# Nanobody design against a ParB/Sulfiredoxin domain protein

The target is a ParB/Sulfiredoxin domain-containing protein from Microbacteriaceae, possibly one domain of a longer chain.

Target sequence: MLWHPDPAAHDYDAAASYLALTIRAKDARRIADRLRAAKSTSFKAKDILRASALPLLPRDNPDVAKQLGRIAVGEPLSPCLIVRGDLAGGRPAQIADGYHRVCASNYIDEDADIPVRIVGL

Starting nanobody: QVQLVESGGGLVQPGGSLRLSCVASGFTSIVVYSNWFRQAPGKEREFVAGVLSVLDLTYYADSVKGRFTVSRDDAKNTVYLQMNSLKPEDTGVYYCKRLYLRENKVLWGQGTQVTVSS

A model of the two together, with the target as the first chain:
């Protein structure tokens, strides 16, 4: 699978909008800014889903199927944006951007290394 | 050394048909996708059709839907492109592209010329 080296500028806005559902908008924006400054790393698709406590969506889910189509034609995917979980506090990781890309990648190879940027809350 | 070799190109009249083949030689590894691209003179290489092998899903550019069919023979390590109802706009060099799972490596063939002319 091909990946862009960096997320698009609008991906950080999408992540902030997602986070604003559960935290104050100013704090969501600060986390998005920290994600923009974070170094790239990687995690396995299966580990991201498990740490996030999220299901593997069906491959016929419209958004997953869209990502599978991009993979199939060799279009690069954007790296994912993750907020680190808190094991001691029982809070799962948050896929602030890229859930359907993680699902699509998992169907290709559950051990696929997914490029991410990740920060704590 | 792994190579992809395309064959089956040629000169054909509008409305005609051709069948392209892409044979991989060398090693056998799990293929993520096998795709056909084409390039007309002075234009960028464009996606035509392909198969996402791990899920057995096929994909087509809008310009070729209903006219072209991709298929494969895994025993022969070969992917085919059946091209029907050919148009002058289909003229170009057709390339085979594969992505191998474990290597995460893209491989291109040398190309085969298709010319659709009156």

The starting site comprised the target's helical Leu68, Gly69, Ala72, Val73 and Ile108, with Met1, Gly74 and Asp109 in loops. All structures and binding outcomes here were computed, not measured. Numbering is sequential along each chain, and "the reference" means the best design at each step.

## Step 1: L57M

The binder's Leu57, in CDR2, had no stable target contact. L57M probably made no real difference to predicted affinity. Methionine found no partner either, and the reference stood.

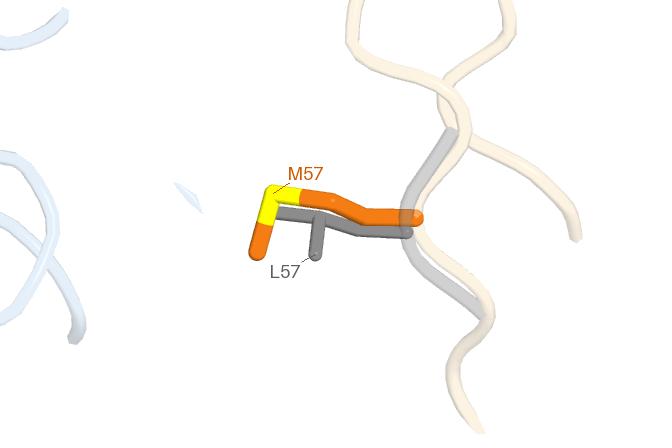
L57M, with no target residue near enough to draw; close-ups show old side chains in gray, new ones in orange and target residues in blue. These views use one predicted model apiece and draw its polar contacts as dashes; the text counts only contacts that most of the models share.

## Step 2: K97S

The binder's Lys97, in CDR3, grazed target Gly74. The predicted outcome of K97S was a gain in binding, making this the reference.

Serine made no lasting contact, but binder Leu99 reached target Leu2 and binder Arg102 formed a salt bridge with target Asp109. Binder Asn104 lost its hydrogen bond to the target's Met1 backbone. Removing the long lysine may have let CDR3 resettle.

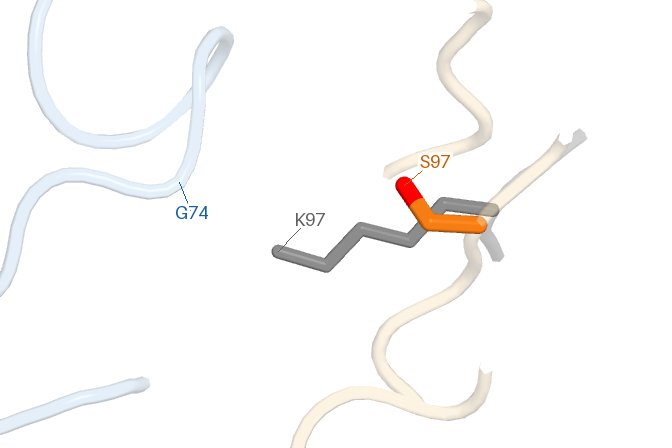
K97S beside target Gly74.

## Step 3: V54S

The binder's Val54, in CDR2, rested against target Ile108. Following V54S, the target was predicted to be bound far worse, and valine stayed. Serine still touched Ile108, but may have been too small to cover it well.

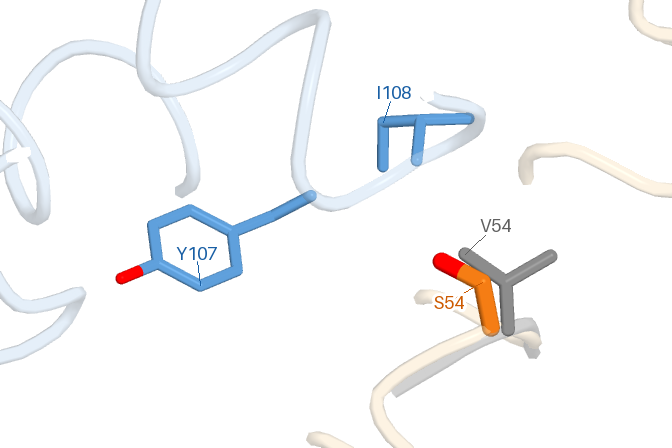
V54S with target Tyr107 and Ile108.

## Step 4: Y33P and L55V

The binder's Tyr33, in CDR1, covered target Ile71, Ala72 and Gly74, while its Leu55, in CDR2, met Arg59, Leu68 and Tyr107. The binder with both substitutions was expected to bind less avidly and was dropped.

The pose shifted. Pro33 retained only Ala72, and Val55 lost Leu68 but gained a backbone hydrogen bond to Arg59. Binder Leu101 added contacts, while binder Val32 and Leu99 lost theirs. Either smaller side chain could have loosened the fit.

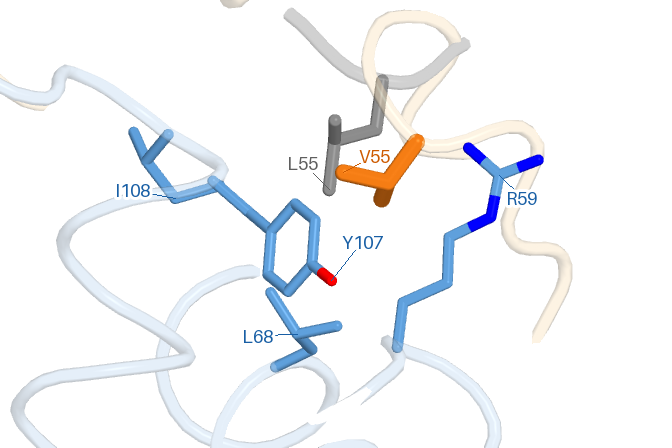
L55V among target Arg59, Leu68, Tyr107 and Ile108.

## Step 5: V31I, S53E and V54Q

Of the binder's Val31, Ser53 and Val54, only the last had a steady partner, target Ile108. The model indicated that this trio strengthened the interface, and it became the reference.

Gln54 kept Ile108, while Ile31 and Glu53 stayed unengaged. Binder Ile30 reached target Asp109, binder Leu57 reached Arg59, and binder Leu52 traded Ile108 for Ile71. No substitution could be credited alone, though glutamine's presence suggested that serine's problem had been size more than polarity.

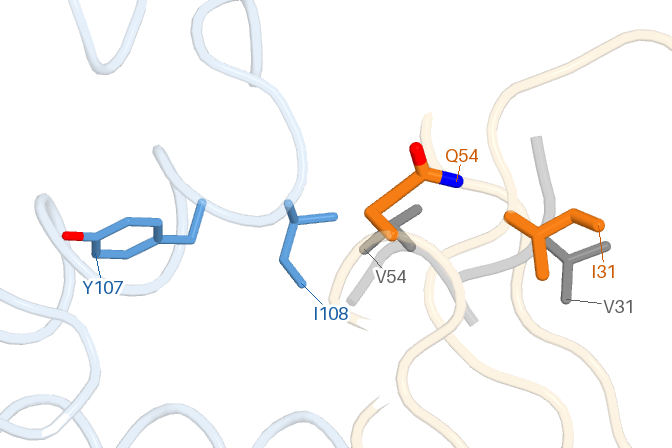
V54Q and V31I, shown with target Tyr107 and Ile108.

## Step 6: L52Y and L57V

The binder's Leu52, in CDR2, nestled against target Leu68, Ile71 and Ala72, and its Leu57 touched Arg59. Swapping in both left a far weaker predicted binder, which was discarded. No reliable placement emerged. Tyrosine may have crowded the helix, but its effect was not separated from valine's.

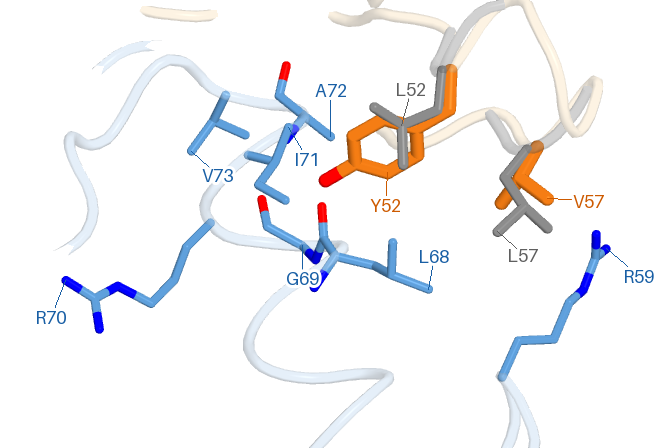
L52Y and L57V overlaid on the earlier pose, near target Arg59, Leu68, Ile71 and Ala72.

## Step 7: L57M

The binder's Leu57 now lay against target Arg59. Predicted affinity with L57M was about the same, so leucine remained. Methionine only brushed Arg59 and Leu68, consistent with a peripheral position.

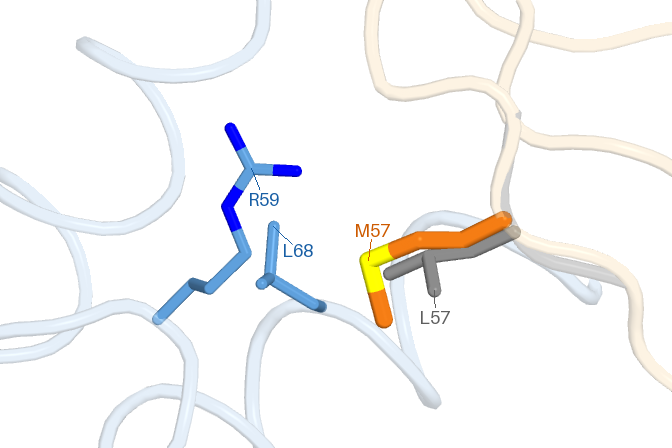
L57M beside target Arg59 and Leu68.

## Step 8: S29G

The binder's Ser29, in CDR1, had no steady target partner. The computed outcome of S29G was no real change in binding, and it was not adopted. Glycine also stayed clear, and binder Leu57 lost target Arg59 at no apparent cost.

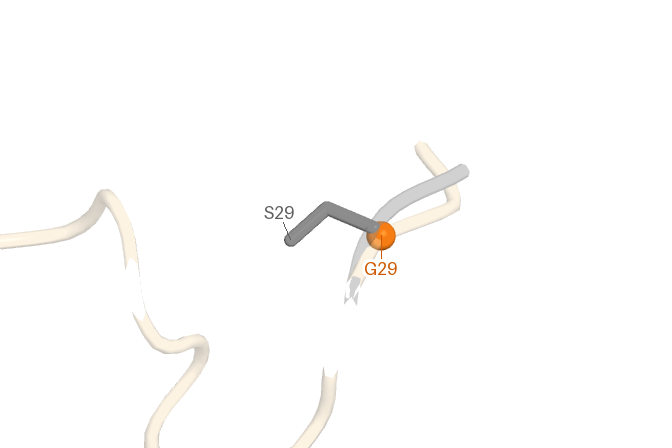
S29G, with no target residue close enough to show.

## Step 9: V32I, L52P and L99V

The binder's Val32 touched target Met1 and Ile108, its Leu52 met Leu68, Ile71 and Ala72, and its Leu99 met Met1 and Leu2. Following these substitutions, predicted binding was far worse, and the reference held.

The complex could not be modelled with confidence. Proline was a plausible culprit, since it restricts the backbone and removes leucine's reach, but it was not tested alone.

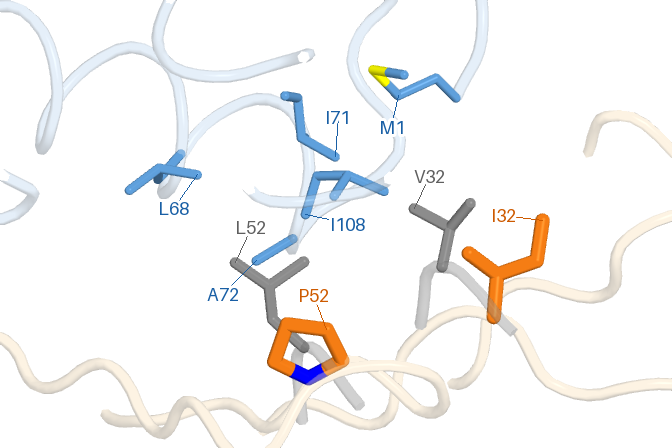
L52P and V32I with target Met1, Leu68, Ile71, Ala72 and Ile108.

## Step 10: S29G and L99V

The binder's Ser29 was unengaged, and its Leu99, in CDR3, lay against target Met1 and Leu2. The binder with this pair was expected to bind more avidly and became the reference.

Val99 kept both partners, while Gly29 had none. Binder Tyr100 gained a backbone-to-backbone hydrogen bond with target Met1, and binder Asn104 bonded to the Trp3 backbone. Because S29G alone had been neutral, L99V probably drove the gain. Valine is shorter and favors extended backbones, which may have aligned CDR3 with the target's N-terminus.

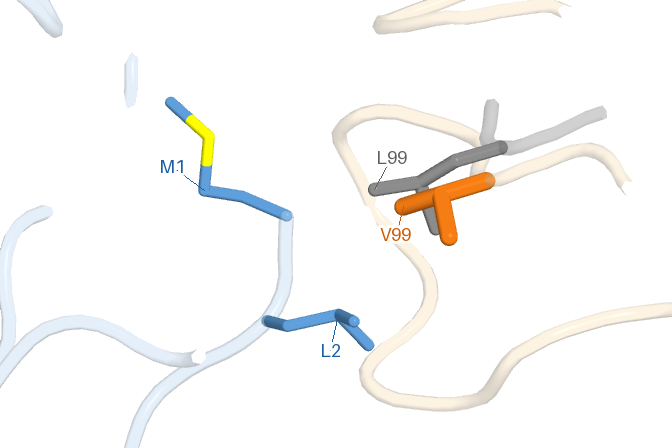
L99V against target Met1 and Leu2.

## Step 11: V32Y, Q54Y and L101D

The binder's Val32 touched target Met1 and Ile108, and its Gln54 touched Ile108. Its Leu101, in CDR3, shared a backbone hydrogen bond with Met1 and contacted Met1, Asp109 and Ala112. The model indicated a greatly weakened interface, and the trio was rejected.

No dependable pose remained. The tyrosines may have crowded Ile108, or aspartate may have been repelled by Asp109.

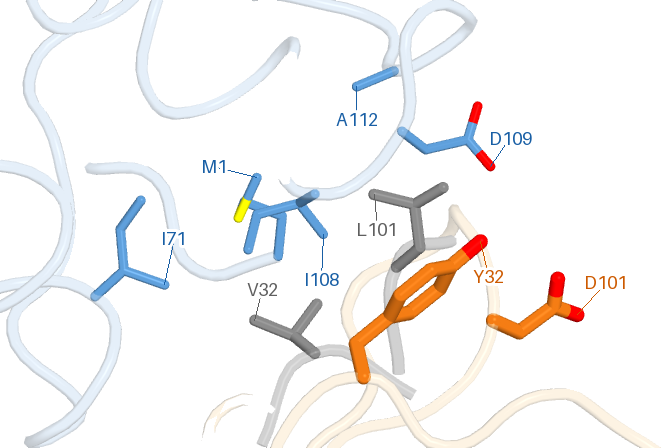
L101D and V32Y overlaid on the earlier pose, near target Met1, Ile108, Asp109 and Ala112.

## Step 12: Y33F

The binder's Tyr33 leaned on target Gly74. Swapping in phenylalanine left a much weaker predicted binder, so tyrosine stayed. The docking became uncertain although only a hydroxyl had been removed. That group evidently mattered to the prediction, but the contacts did not explain why.

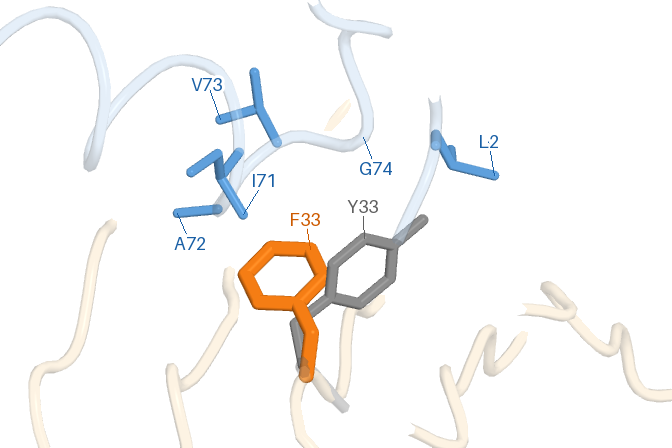
Y33F overlaid on the earlier pose, near target Leu2, Ile71, Ala72, Val73 and Gly74.

## Step 13: Y59R and L101F

The binder's Tyr59, in CDR2, covered target Gly69 and Ala72, and its Leu101 met Met1, Asp109 and Ala112. The pair brought a large loss in predicted affinity and was set aside.

No trustworthy complex formed. Arginine may have suited the small helix residues less than a flat ring did, or phenylalanine may have been too bulky.

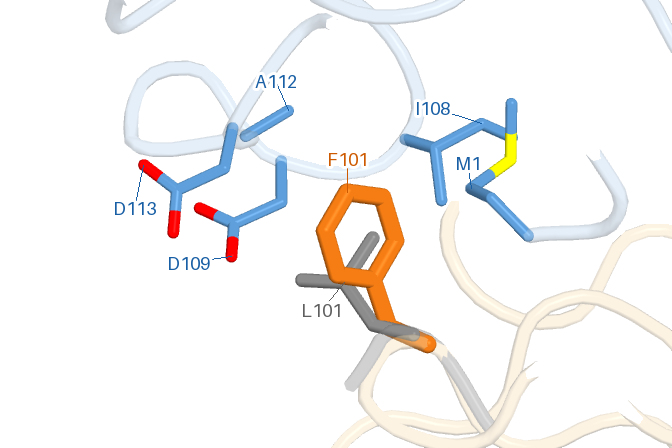
L101F among target Met1, Ile108, Asp109, Ala112 and Asp113.

## Step 14: N35G

The binder's Asn35, in CDR1, hydrogen-bonded to the backbone of target Ala72. The computed outcome of N35G was essentially unchanged binding, and the reference stood. The bond disappeared, as did binder Tyr33's contact with target Gly74, suggesting that neither was essential.

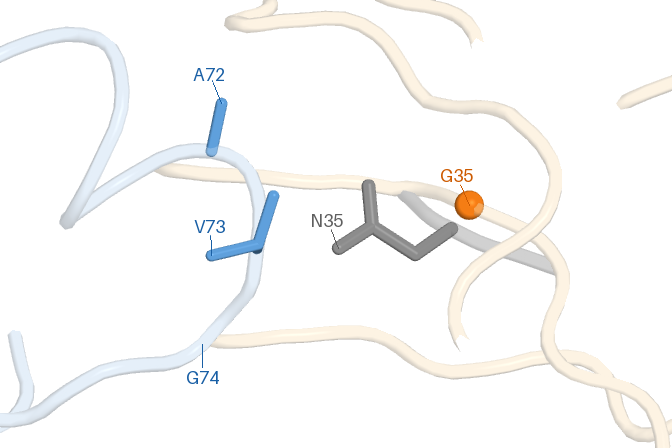
N35G beside target Ala72, Val73 and Gly74.

## Step 15: Y100R and L101G

The binder's Tyr100 and Leu101 both made backbone hydrogen bonds with target Met1, and Leu101 also contacted Met1, Asp109 and Ala112. Following the substitutions, the target was predicted to be bound about as well, and the reference was retained.

The backbone bonds survived. Leucine's packing vanished, but binder Leu52 regained target Ile108 and binder Arg102 formed a salt bridge with Asp109, perhaps compensating. The main chain seemed to matter more here than the side chains.

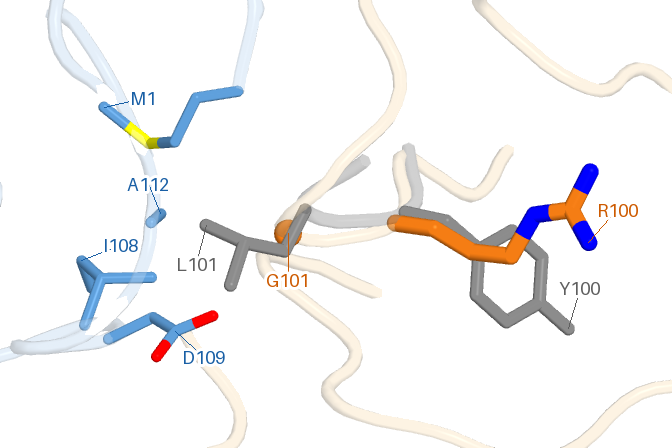
L101G and Y100R with target Met1, Ile108, Asp109 and Ala112.

## Step 16: Q54I and V99L

The binder's Gln54 touched target Ile108, and its Val99 touched Met1 and Leu2. The binder with both substitutions was expected to bind less avidly and was not kept.

Ile54 held Ile108, which binder Leu52 and Leu55 also reached. However, Leu99 merely skimmed Met1, binder Val32 lost Met1, and binder Tyr100 lost its backbone bond. This supported valine's proposed role at 99, although Q54I may have contributed.

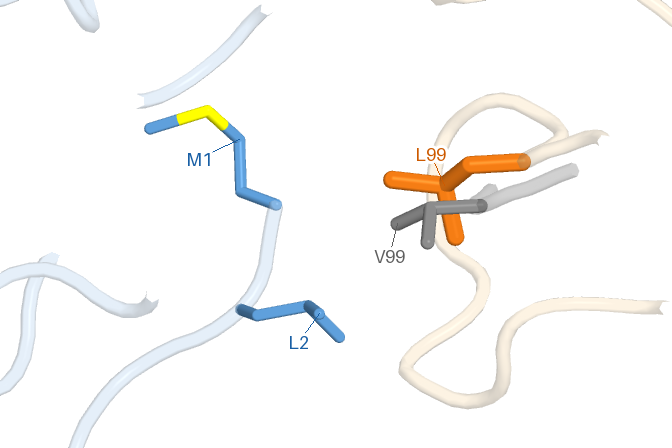
V99L beside target Met1 and Leu2.

## The resulting design

The best design came from step 10 and carried S29G, V31I, S53E, V54Q, K97S and L99V. Its predicted binding was far better than the start's, with a confidently modelled interface.

Final sequence: QVQLVESGGGLVQPGGSLRLSCVASGFTGIIVYSNWFRQAPGKEREFVAGVLEQLDLTYYADSVKGRFTVSRDDAKNTVYLQMNSLKPEDTGVYYCSRVYLRENKVLWGQGTQVTVSS

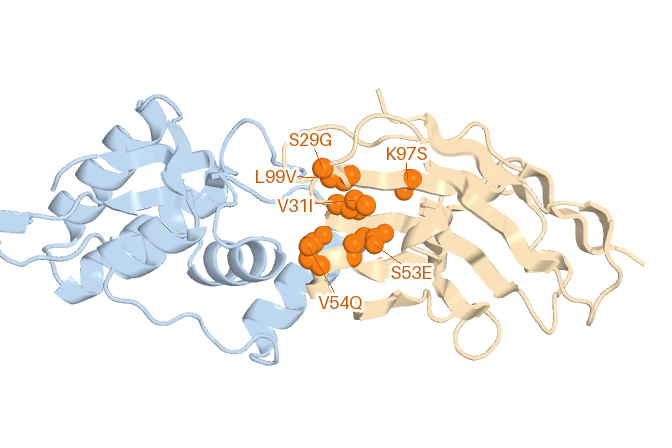
The whole final complex, with the target pale blue, the binder pale orange and side chains that differ from the start as orange spheres.

## What the target wants

The predictions favored a CDR3 running along target Met1 to Trp3, with binder residues 100, 101 and 103 bonding through their backbones to Met1. Serine at 97 and compact valine at 99 appeared to support this arrangement.

They also favored hydrophobic and aromatic cover for the target's Leu68 to Gly74 stretch, supplied by binder Tyr33, Phe47, Leu52, Leu55 and Tyr59. Binder Val32 and Gln54 covered target Ile108. Binder positions 29, 35 and 57 tolerated the single substitutions tried.

The clearest things to avoid were phenylalanine at 33 and serine at 54. Proline at 33 or 52, valine at 55, tyrosine at 32, 52 or 54, arginine at 59, and aspartate or phenylalanine at 101 were disfavored only in combinations, so their individual costs remained uncertain.